# Tuning an antibody Fv against an archaeal ferrous iron transport protein A

The target was ferrous iron transport protein A from Archaea, and the binder was an antibody Fv.

Target sequence: MNSRYERLSNAPENLELKIVRINSRNPIVRRKLMDLGLLPGTKVKIVRRAPLGDPIEISVKGYQLSLRICEAEHVIVAENGKVKQHDSTSFPKRR

Starting heavy and light chains: VH: QVQLVESGGGVVQPGRSLRLSCAASGFTISSYNMHWVRQTPDRGLEWVAIIRSGSGKTFYADSVKGRFTISRDNYKNTLYLQMNSLRAEDTAVYFCARSNPSPRYGNAFDYWGQGTLVTVSS VL: DIQMTQSPSTLSASVGDRVTITCRASQSVDDLLAWYQQKPGKAPKLLIYKASSLYTGVPSRFSGSGSGTEFTLTISGLQPDDFVTYYCLQTSGEGTFGQGTKVEIK

Folding the sequences together gives this model.
């Protein structure tokens, strides 16, 4: 089984996704995304992209909001139901 | 090396059609946003149309919507602009340009062709 | 639609001068603004992207600043080849160019 993580910025339109994590070292960016309701476990969908691709409009928690692509690239998503748990049998090599 | 070369410009009467081509080399055209931009001596630069990387969705400036069609041939690595129902105000030098879809570059148009002149006159 | 207002339309200066060109957007475009140089008969050439990032190969006398609605291009120590036309481009949503600034020899 594969874990397929993708940046929200690269995701297809109209595909239901689940946020896996926020991948940014910048606490201001992370706080802004959290304040917008973009938290791990939240379902999200890209409704449309602007003509030049920035911003995107997303649907989350029953409402729509616009994100810059530079914000969306920090939101890691998976197709809903495709989040893969850690494989405990992959620890230390057999020796 | 990245290169864009336009062709197909010329003199046409109002109401007629013309198709511009933009041959790309040094990169895969479907991996970038591709644009047409036009310029007149009296007006500046005007963005005309985009075909986006990957999906190939297209968008147009209001001034050309319904009359112009942007398209690409990924096999030939060539961008096209089909211009129908041409008007005098469409007279311009037409450039093709690309932009990297990565947010790092802010959609700036990093490479342009040399331009091809379209003159629409009675 | 986002309108871009570029000023001045024409700027007279001498070799070695420091000049600034301003673009103002009708609404915030964050840092999605680029600056271009265009020599007569040639395509525009990218100078600055993302408001302040110098494009590779562009001389360091060119610099950009601003965010939101107001942006400047500064040329420090004008060279003979710099007496040409400059445009800004905003890329939030659709693309919109400023009207251009022609830099002329005094």
């Amino acid at each position: 089984m594969n874990s397929r993580y993708e940046r929200l910025s690269n995701a297809p339109e109209n595909l239901e996704l689940k946020i896996v994590r926020i991948n940014s070292r910048n606490p201001i960016v992370r706080r802004k995304l959290m304040d917008l309701g973009l938290l791990p476990g939240t379902k999200v969908k890209i409704v449309r992209r602007a003509p030049l691709g920035d911003p995107i409009e997303i649907s989350v928690k029953g409402y729509q909001l616009s994100l810059r692509i530079c914000e969306a690239e920090h939101v890691i998503v998976a197709e809903n139901g495709k989040v893969k748990q850690h494989d405990s049998t992959s620890f230390p090599k057999r020796r | 090396q990245v290169q864009l070369v336009e062709s197909g410009g010329g003199v046409v009467q109002p109401g007629r059609s013309l198709r511009l081509s933009c041959a790309a080399s040094g990169f895969t055209i479907s991996s970038y946003n591709m644009h047409w931009v036009r310029q007149t001596p009296d007006r500046g630069l005007e963005w005309v149309a985009i075909i986006r990387s990957g999906s190939g969705k297209t968008f147009y400036a209001d001034s050309v919507k319904g009359r112009f069609t942007i398209s690409r041939d990924n096999y030939k690595n060539t961008l096209y602009l089909q211009m129908n129902s041409l008007r005098a105000e469409d007279t311009a030098v037409y450039f093709c340009a690309r932009s990297n879809p990565s947010p790092r570059y802010g959609n700036a148009f990093d490479y342009w062709g040399q331009g091809t002149l379209v003159t629409v006159s009675s | 639609d986002i309108q871009m207002t570029q000023s001045p339309s024409t700027l007279s200066a001498s070799v070695g001068d420091r000049v600034t060109i301003t673009c103002r957007a009708s609404q915030s475009v964050d840092d999605l603004l680029a600056w271009y140089q265009q020599k007569p008969g040639k395509a525009p050439k990218l100078l600055i992207y993302k408001a302040s990032s110098l494009y590779t190969g562009v001389p360091s006398r060119f610099s950009g600043s601003g965010s939101g609605t107001e942006f400047t291009l500064t040329i420090s120590g004008l060279q003979p080849d710099d007496f040409v036309t400059y445009y800004c481009l905003q890329t939030s949503g659709e693309g919109t160019f400023g009207q251009g600034t022609k830099v002329e020899i005094k």

The site centred on a target loop running from A50 to P55, flanked by E13, R49, R68 and a helix bearing I69, C70 and E73. Numbering is sequential along each chain and follows no antibody scheme. All structures and binding effects here were computed estimates that would need experimental confirmation.

## The central loop and the light chain

The first variant, heavy K57D+P103Q with light L32V+G93P, had much lower predicted affinity than the starting design. No reliable pose emerged, so its contacts could not be read. Originally, heavy K57 paired with target E13, heavy P103 rested on the helix, light L32 touched target D54 and R68, and the light G93 backbone hydrogen-bonded to target L52 and D54. Charge reversal near E13 and proline's missing backbone NH were plausible culprits, though neither was isolated.

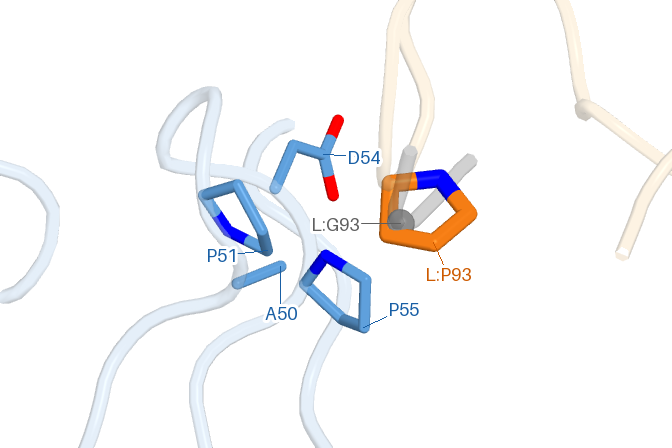
Light G93P beside target A50, P51, D54 and P55, with the old side chain gray, the new one orange and target residues blue, as in all close-ups. Dashes in these pictures mark polar contacts in a single prediction; the discussion ignores those that don't recur across predictions.

With light S92Y alone, predicted binding was improved. Serine had hydrogen-bonded to target R68, whereas tyrosine lay against target P55, a natural partner for an aromatic ring. Light D31 also gained a salt bridge to R68, while light G93 lost its backbone bond to target D54. The new packing and ion pair apparently outweighed the lost hydrogen bonds, and this became the best design so far.

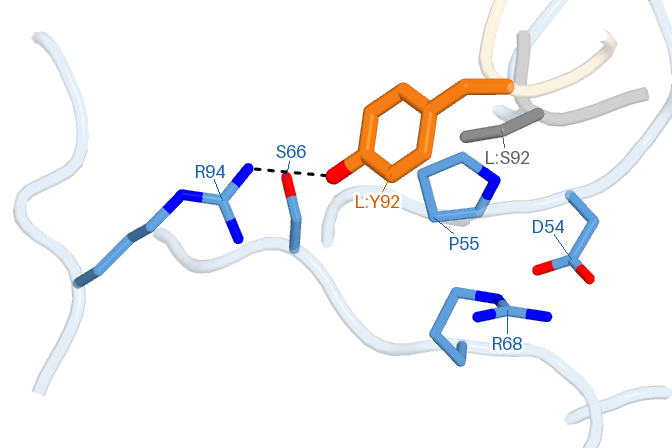
Light S92Y with target D54, P55, S66, R68 and R94.

Adding light D31E+E94T sent computed binding up again, and both were kept. The longer acid at light 31 preserved the bridge to target R68, and threonine touched target P51 as glutamate had, without bringing a charge to that nonpolar ring. Light Y92 now reached R68 and light G93 regained its bond to target D54, although light L32 lost contact with D54. Heavy R52 also no longer sat close to the like-charged target R49. Either replacement could have been responsible.

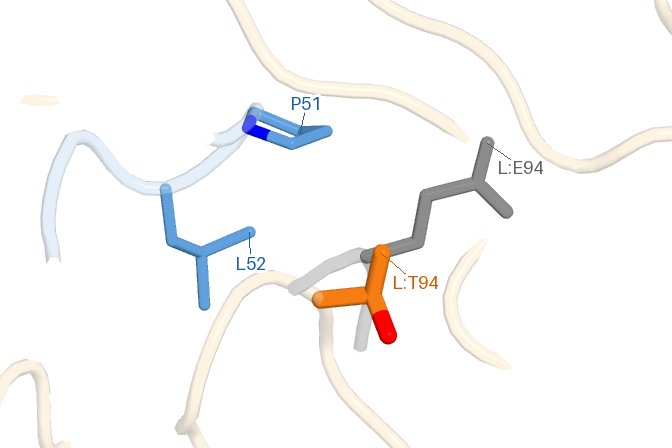
Light E94T with target P51 and L52.

Light G93I left predicted binding essentially unchanged and was not carried forward. Isoleucine retained both backbone hydrogen bonds and added packing against target A50 and P55, but heavy N107 lost contact with target L52. The position evidently had room for a side chain, without profiting from this one.

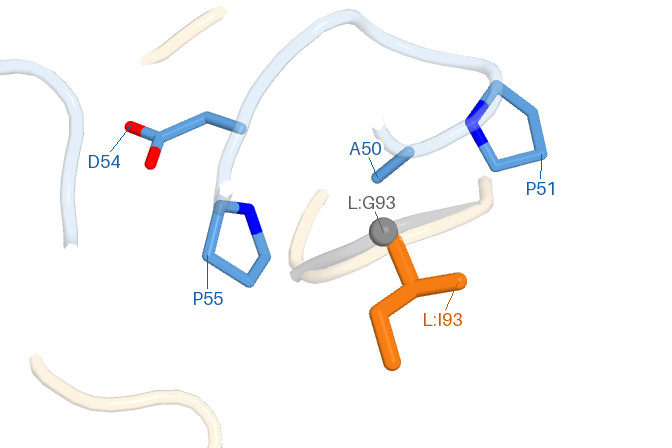
Light G93I with target A50, P51, D54 and P55.

## The surfaces around target P51 and L52

Heavy F59Y made no appreciable difference to predicted affinity, so phenylalanine stayed. Both rings sat against target P51, and the hydroxyl found no new target partner. Heavy R52 again came near the positive charge of target R49.

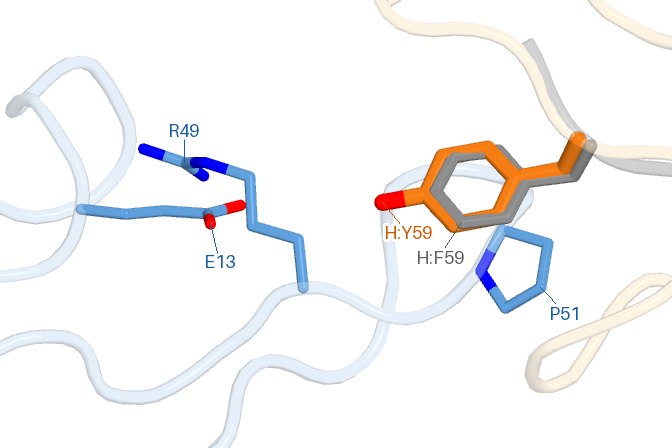
Heavy F59Y with target E13, R49 and P51.

For heavy P103A+N107L with light A51G+G95A, predicted affinity was higher, and all four entered the best design so far. Heavy L107 replaced a polar amide with a hydrocarbon against target L52, and light A95 made firm contact with that leucine where glycine had only grazed it. Heavy A103 touched target I69 and C70 just as proline had, and light 51 had no persistent target contact before or after. A more hydrophobic enclosure for L52 was the likeliest explanation, but the individual contributions remained unknown.

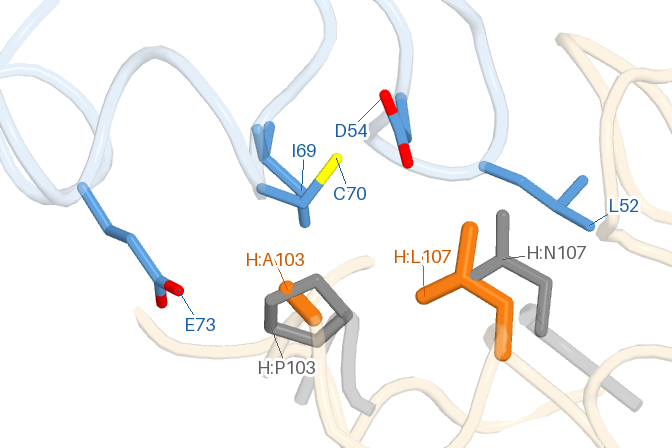
Heavy P103A+N107L with target L52, D54, I69, C70 and E73.

## Light CDR1 and target R68

Light E31D+L32F was expected to hurt binding badly and was dropped. Aspartate kept the bridge to target R68, and phenylalanine touched target D54 as well as R68. Elsewhere, however, heavy W47 and light A95 lost target L52, heavy I50 lost target P51, and positively charged light K50 came close to R68. The bulky ring may have shifted the loop in its pocket, although its effect was not separated from that of the shorter acid.

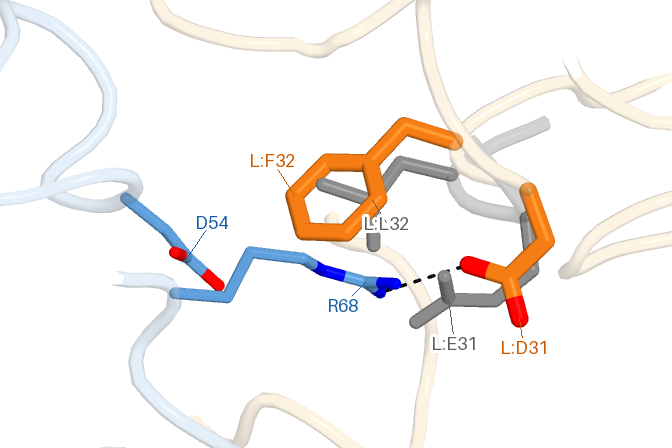
Light E31D+L32F with target D54 and R68.

Predicted binding was reduced by light D30L. Leucine could lie against target R68 but could not replace aspartate's salt bridge. Light Y92 also lost its contact with R68, and a new contact between heavy L107 and target D54 did not compensate.

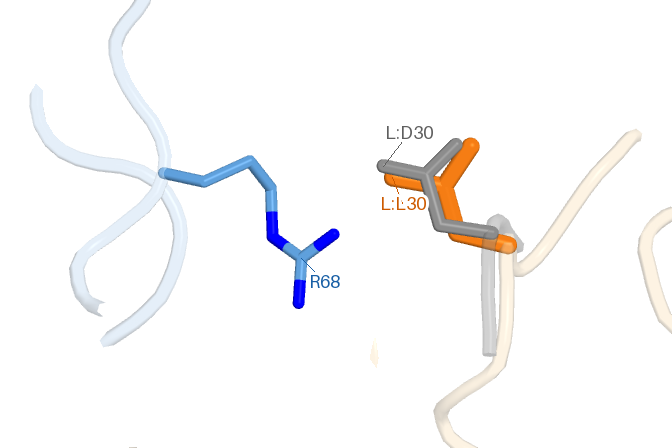
Light D30L with target R68.

With light D30I, computed binding also went down. Here the salt bridge to target R68 gave way to packing with no other contact changes. Two differently shaped hydrophobic residues thus pointed to the value of the negative charge, and light D30 was retained.

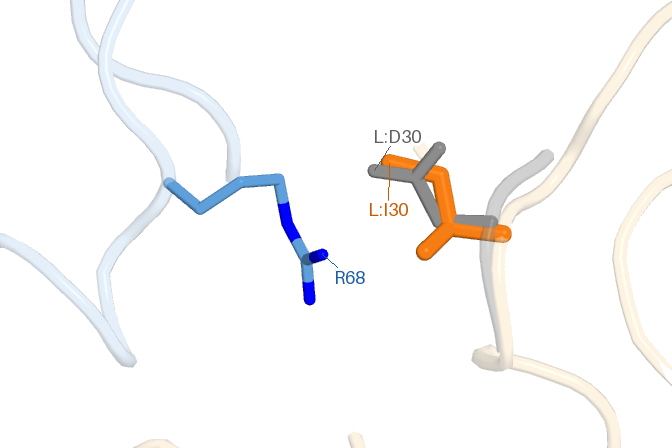
Light D30I with target R68.

## Both chains along the target loop

Heavy I50T+F59M gave far lower predicted affinity than the best design so far. Isoleucine had spanned target P51 and L52, while the smaller, more polar threonine reached only L52. Methionine still touched P51, though without a flat ring to offer it. Heavy W47 and light A95 both lost L52, and heavy R52 approached the like-charged target R49. The pair seemed to loosen the hydrophobic pocket and was discarded.

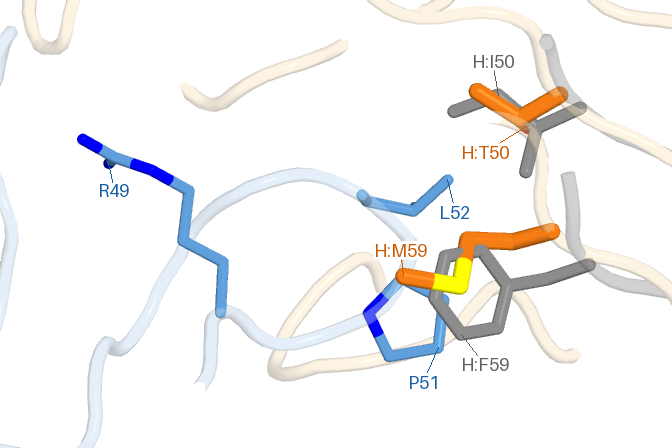
Heavy I50T+F59M with target R49, P51 and L52.

After light Y92R, predicted binding was about the same, and tyrosine remained. Arginine still lay against target P55, presumably through its long aliphatic stem, but traded packing on target R68 for a close approach of like charges. Heavy L107 gained contact with target D54. Reaching P55 appeared to matter more than being aromatic.

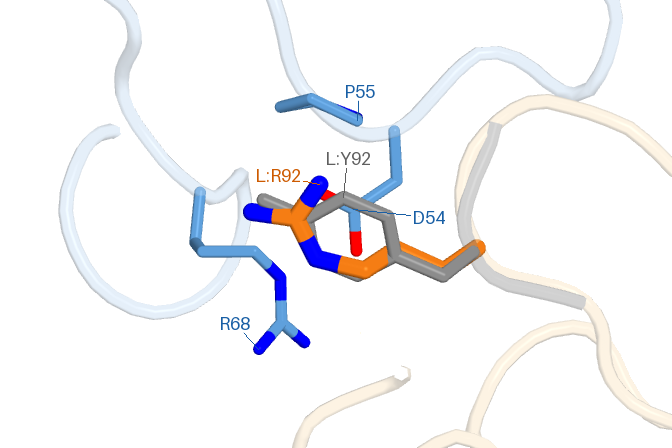
Light Y92R with target D54, P55 and R68.

When heavy L107T was combined with light Y92S+T94Y+A95G, computed binding fell sharply, and none was kept. Heavy T107 and light G95 only brushed target L52. Light S92 recovered its hydrogen bond to target R68 but gave up target P55, and light E31 lost its bridge to R68. Light Y94 still touched target P51, while light D30 and L32 gained some packing. The loss was consistent with stripping nonpolar cover from L52 and P55, though no single replacement could be blamed.

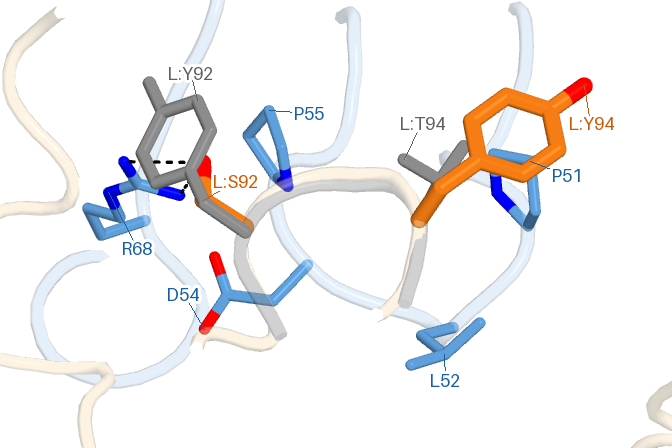
Light Y92S+T94Y with target P51, L52, D54, P55 and R68.

Heavy R52Q+A103P lowered predicted affinity and was set aside. Arginine had formed a salt bridge with target E13, packed against target R49 and hydrogen-bonded to the backbone of R49 and A50. Glutamine managed only backbone bonds to target A50 and P51. Since proline at heavy 103 made the same helix contacts as alanine, the missing arginine was the more probable cause.

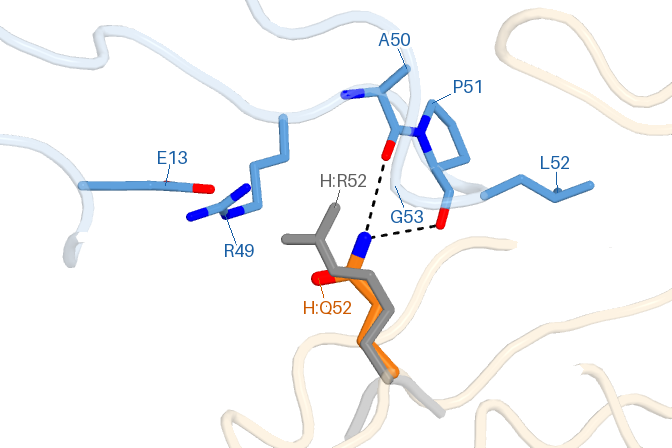
Heavy R52Q with target E13, R49, A50, P51, L52 and G53.

Light T91V+Y92F had little effect on computed binding and was not adopted. Valine touched target L52 as threonine had, phenylalanine kept target P55 and R68, and light L32 picked up target D54. Neither hydroxyl appeared essential.

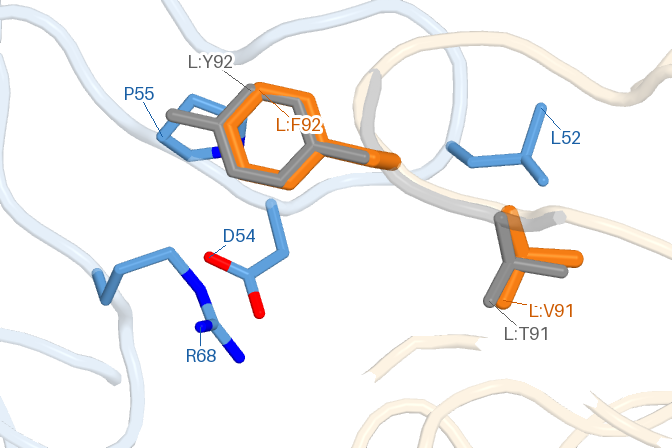
Light T91V+Y92F with target L52, D54, P55 and R68.

## The charged flanks of the site

For heavy R52G+K57Q+F59G with light T94V, predicted binding was greatly reduced. The variant yielded no trustworthy pose and was dropped. It removed both positive partners of target E13 and the ring against target P51, while making another P51 neighbour, light 94, less polar. Losing so much heavy CDR2 contact at once probably explained the result, but the effects could not be separated.

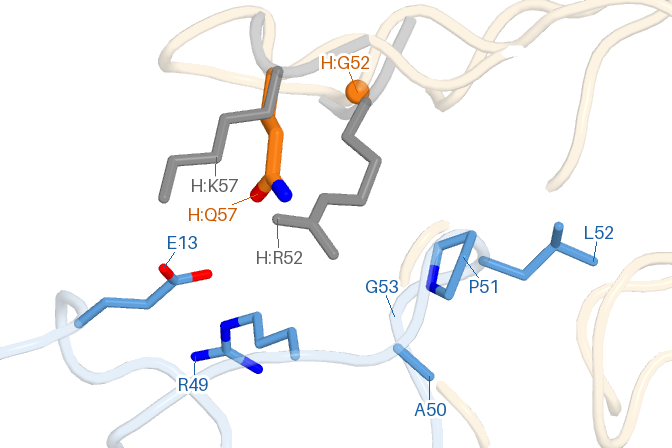
Heavy R52G+K57Q, laid onto the earlier design's pose, with target E13, R49, A50, P51, L52 and G53.

Light L32K caused a large drop in predicted affinity, so leucine stayed. Lysine packed against target D54 and formed a salt bridge with it, but leucine's contact with target R68 disappeared, as did that of light Y92. The new ion pair apparently could not make up for disturbed packing around R68, although the contacts alone did not account for the size of the loss.

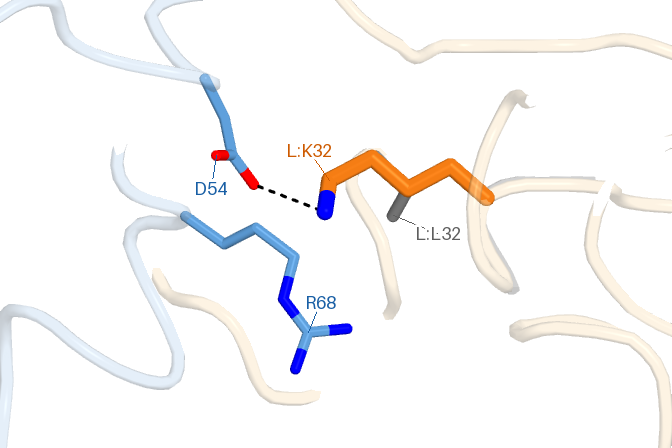
Light L32K with target D54 and R68.

## What the target wants from a binder

The best design overall carried heavy P103A+N107L and light D31E+A51G+S92Y+E94T+G95A. It had a confidently modelled interface and much higher predicted affinity than the start.

Final heavy and light chains: VH: QVQLVESGGGVVQPGRSLRLSCAASGFTISSYNMHWVRQTPDRGLEWVAIIRSGSGKTFYADSVKGRFTISRDNYKNTLYLQMNSLRAEDTAVYFCARSNPSARYGLAFDYWGQGTLVTVSS VL: DIQMTQSPSTLSASVGDRVTITCRASQSVDELLAWYQQKPGKAPKLLIYKGSSLYTGVPSRFSGSGSGTEFTLTISGLQPDDFVTYYCLQTYGTATFGQGTKVEIK

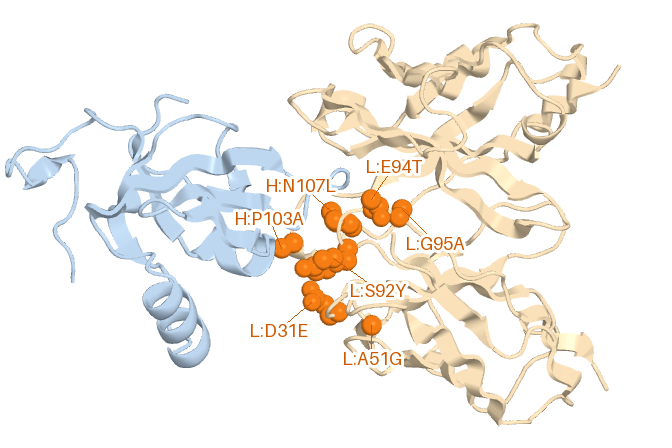
The whole final complex, with the target pale blue, the binder pale orange and side chains that differ from the start shown as orange spheres.

The predictions favored a snug, largely hydrophobic pocket for target L52, built from heavy W47, I50 and L107 and light T91 and A95. Target P51 was covered by heavy I50, an aromatic ring at heavy 59 and light T94. Light 92 needed a side chain large enough to reach target P55, while light 93 supplied backbone hydrogen bonds with either glycine or isoleucine. Alanine at heavy 103 sufficed against the helix.

On the flanks, the predictions favored complementary charges: heavy R52 and K57 for target E13, and acids at light 30 and 31 for target R68, with light L32 packed alongside. They argued against hydrophobic replacements at light 30 and lysine at light 32. Less directly, through combined replacements, they also argued against shrinking the pocket lining, removing the positive charges facing E13, or placing phenylalanine at light 32 or proline at light 93.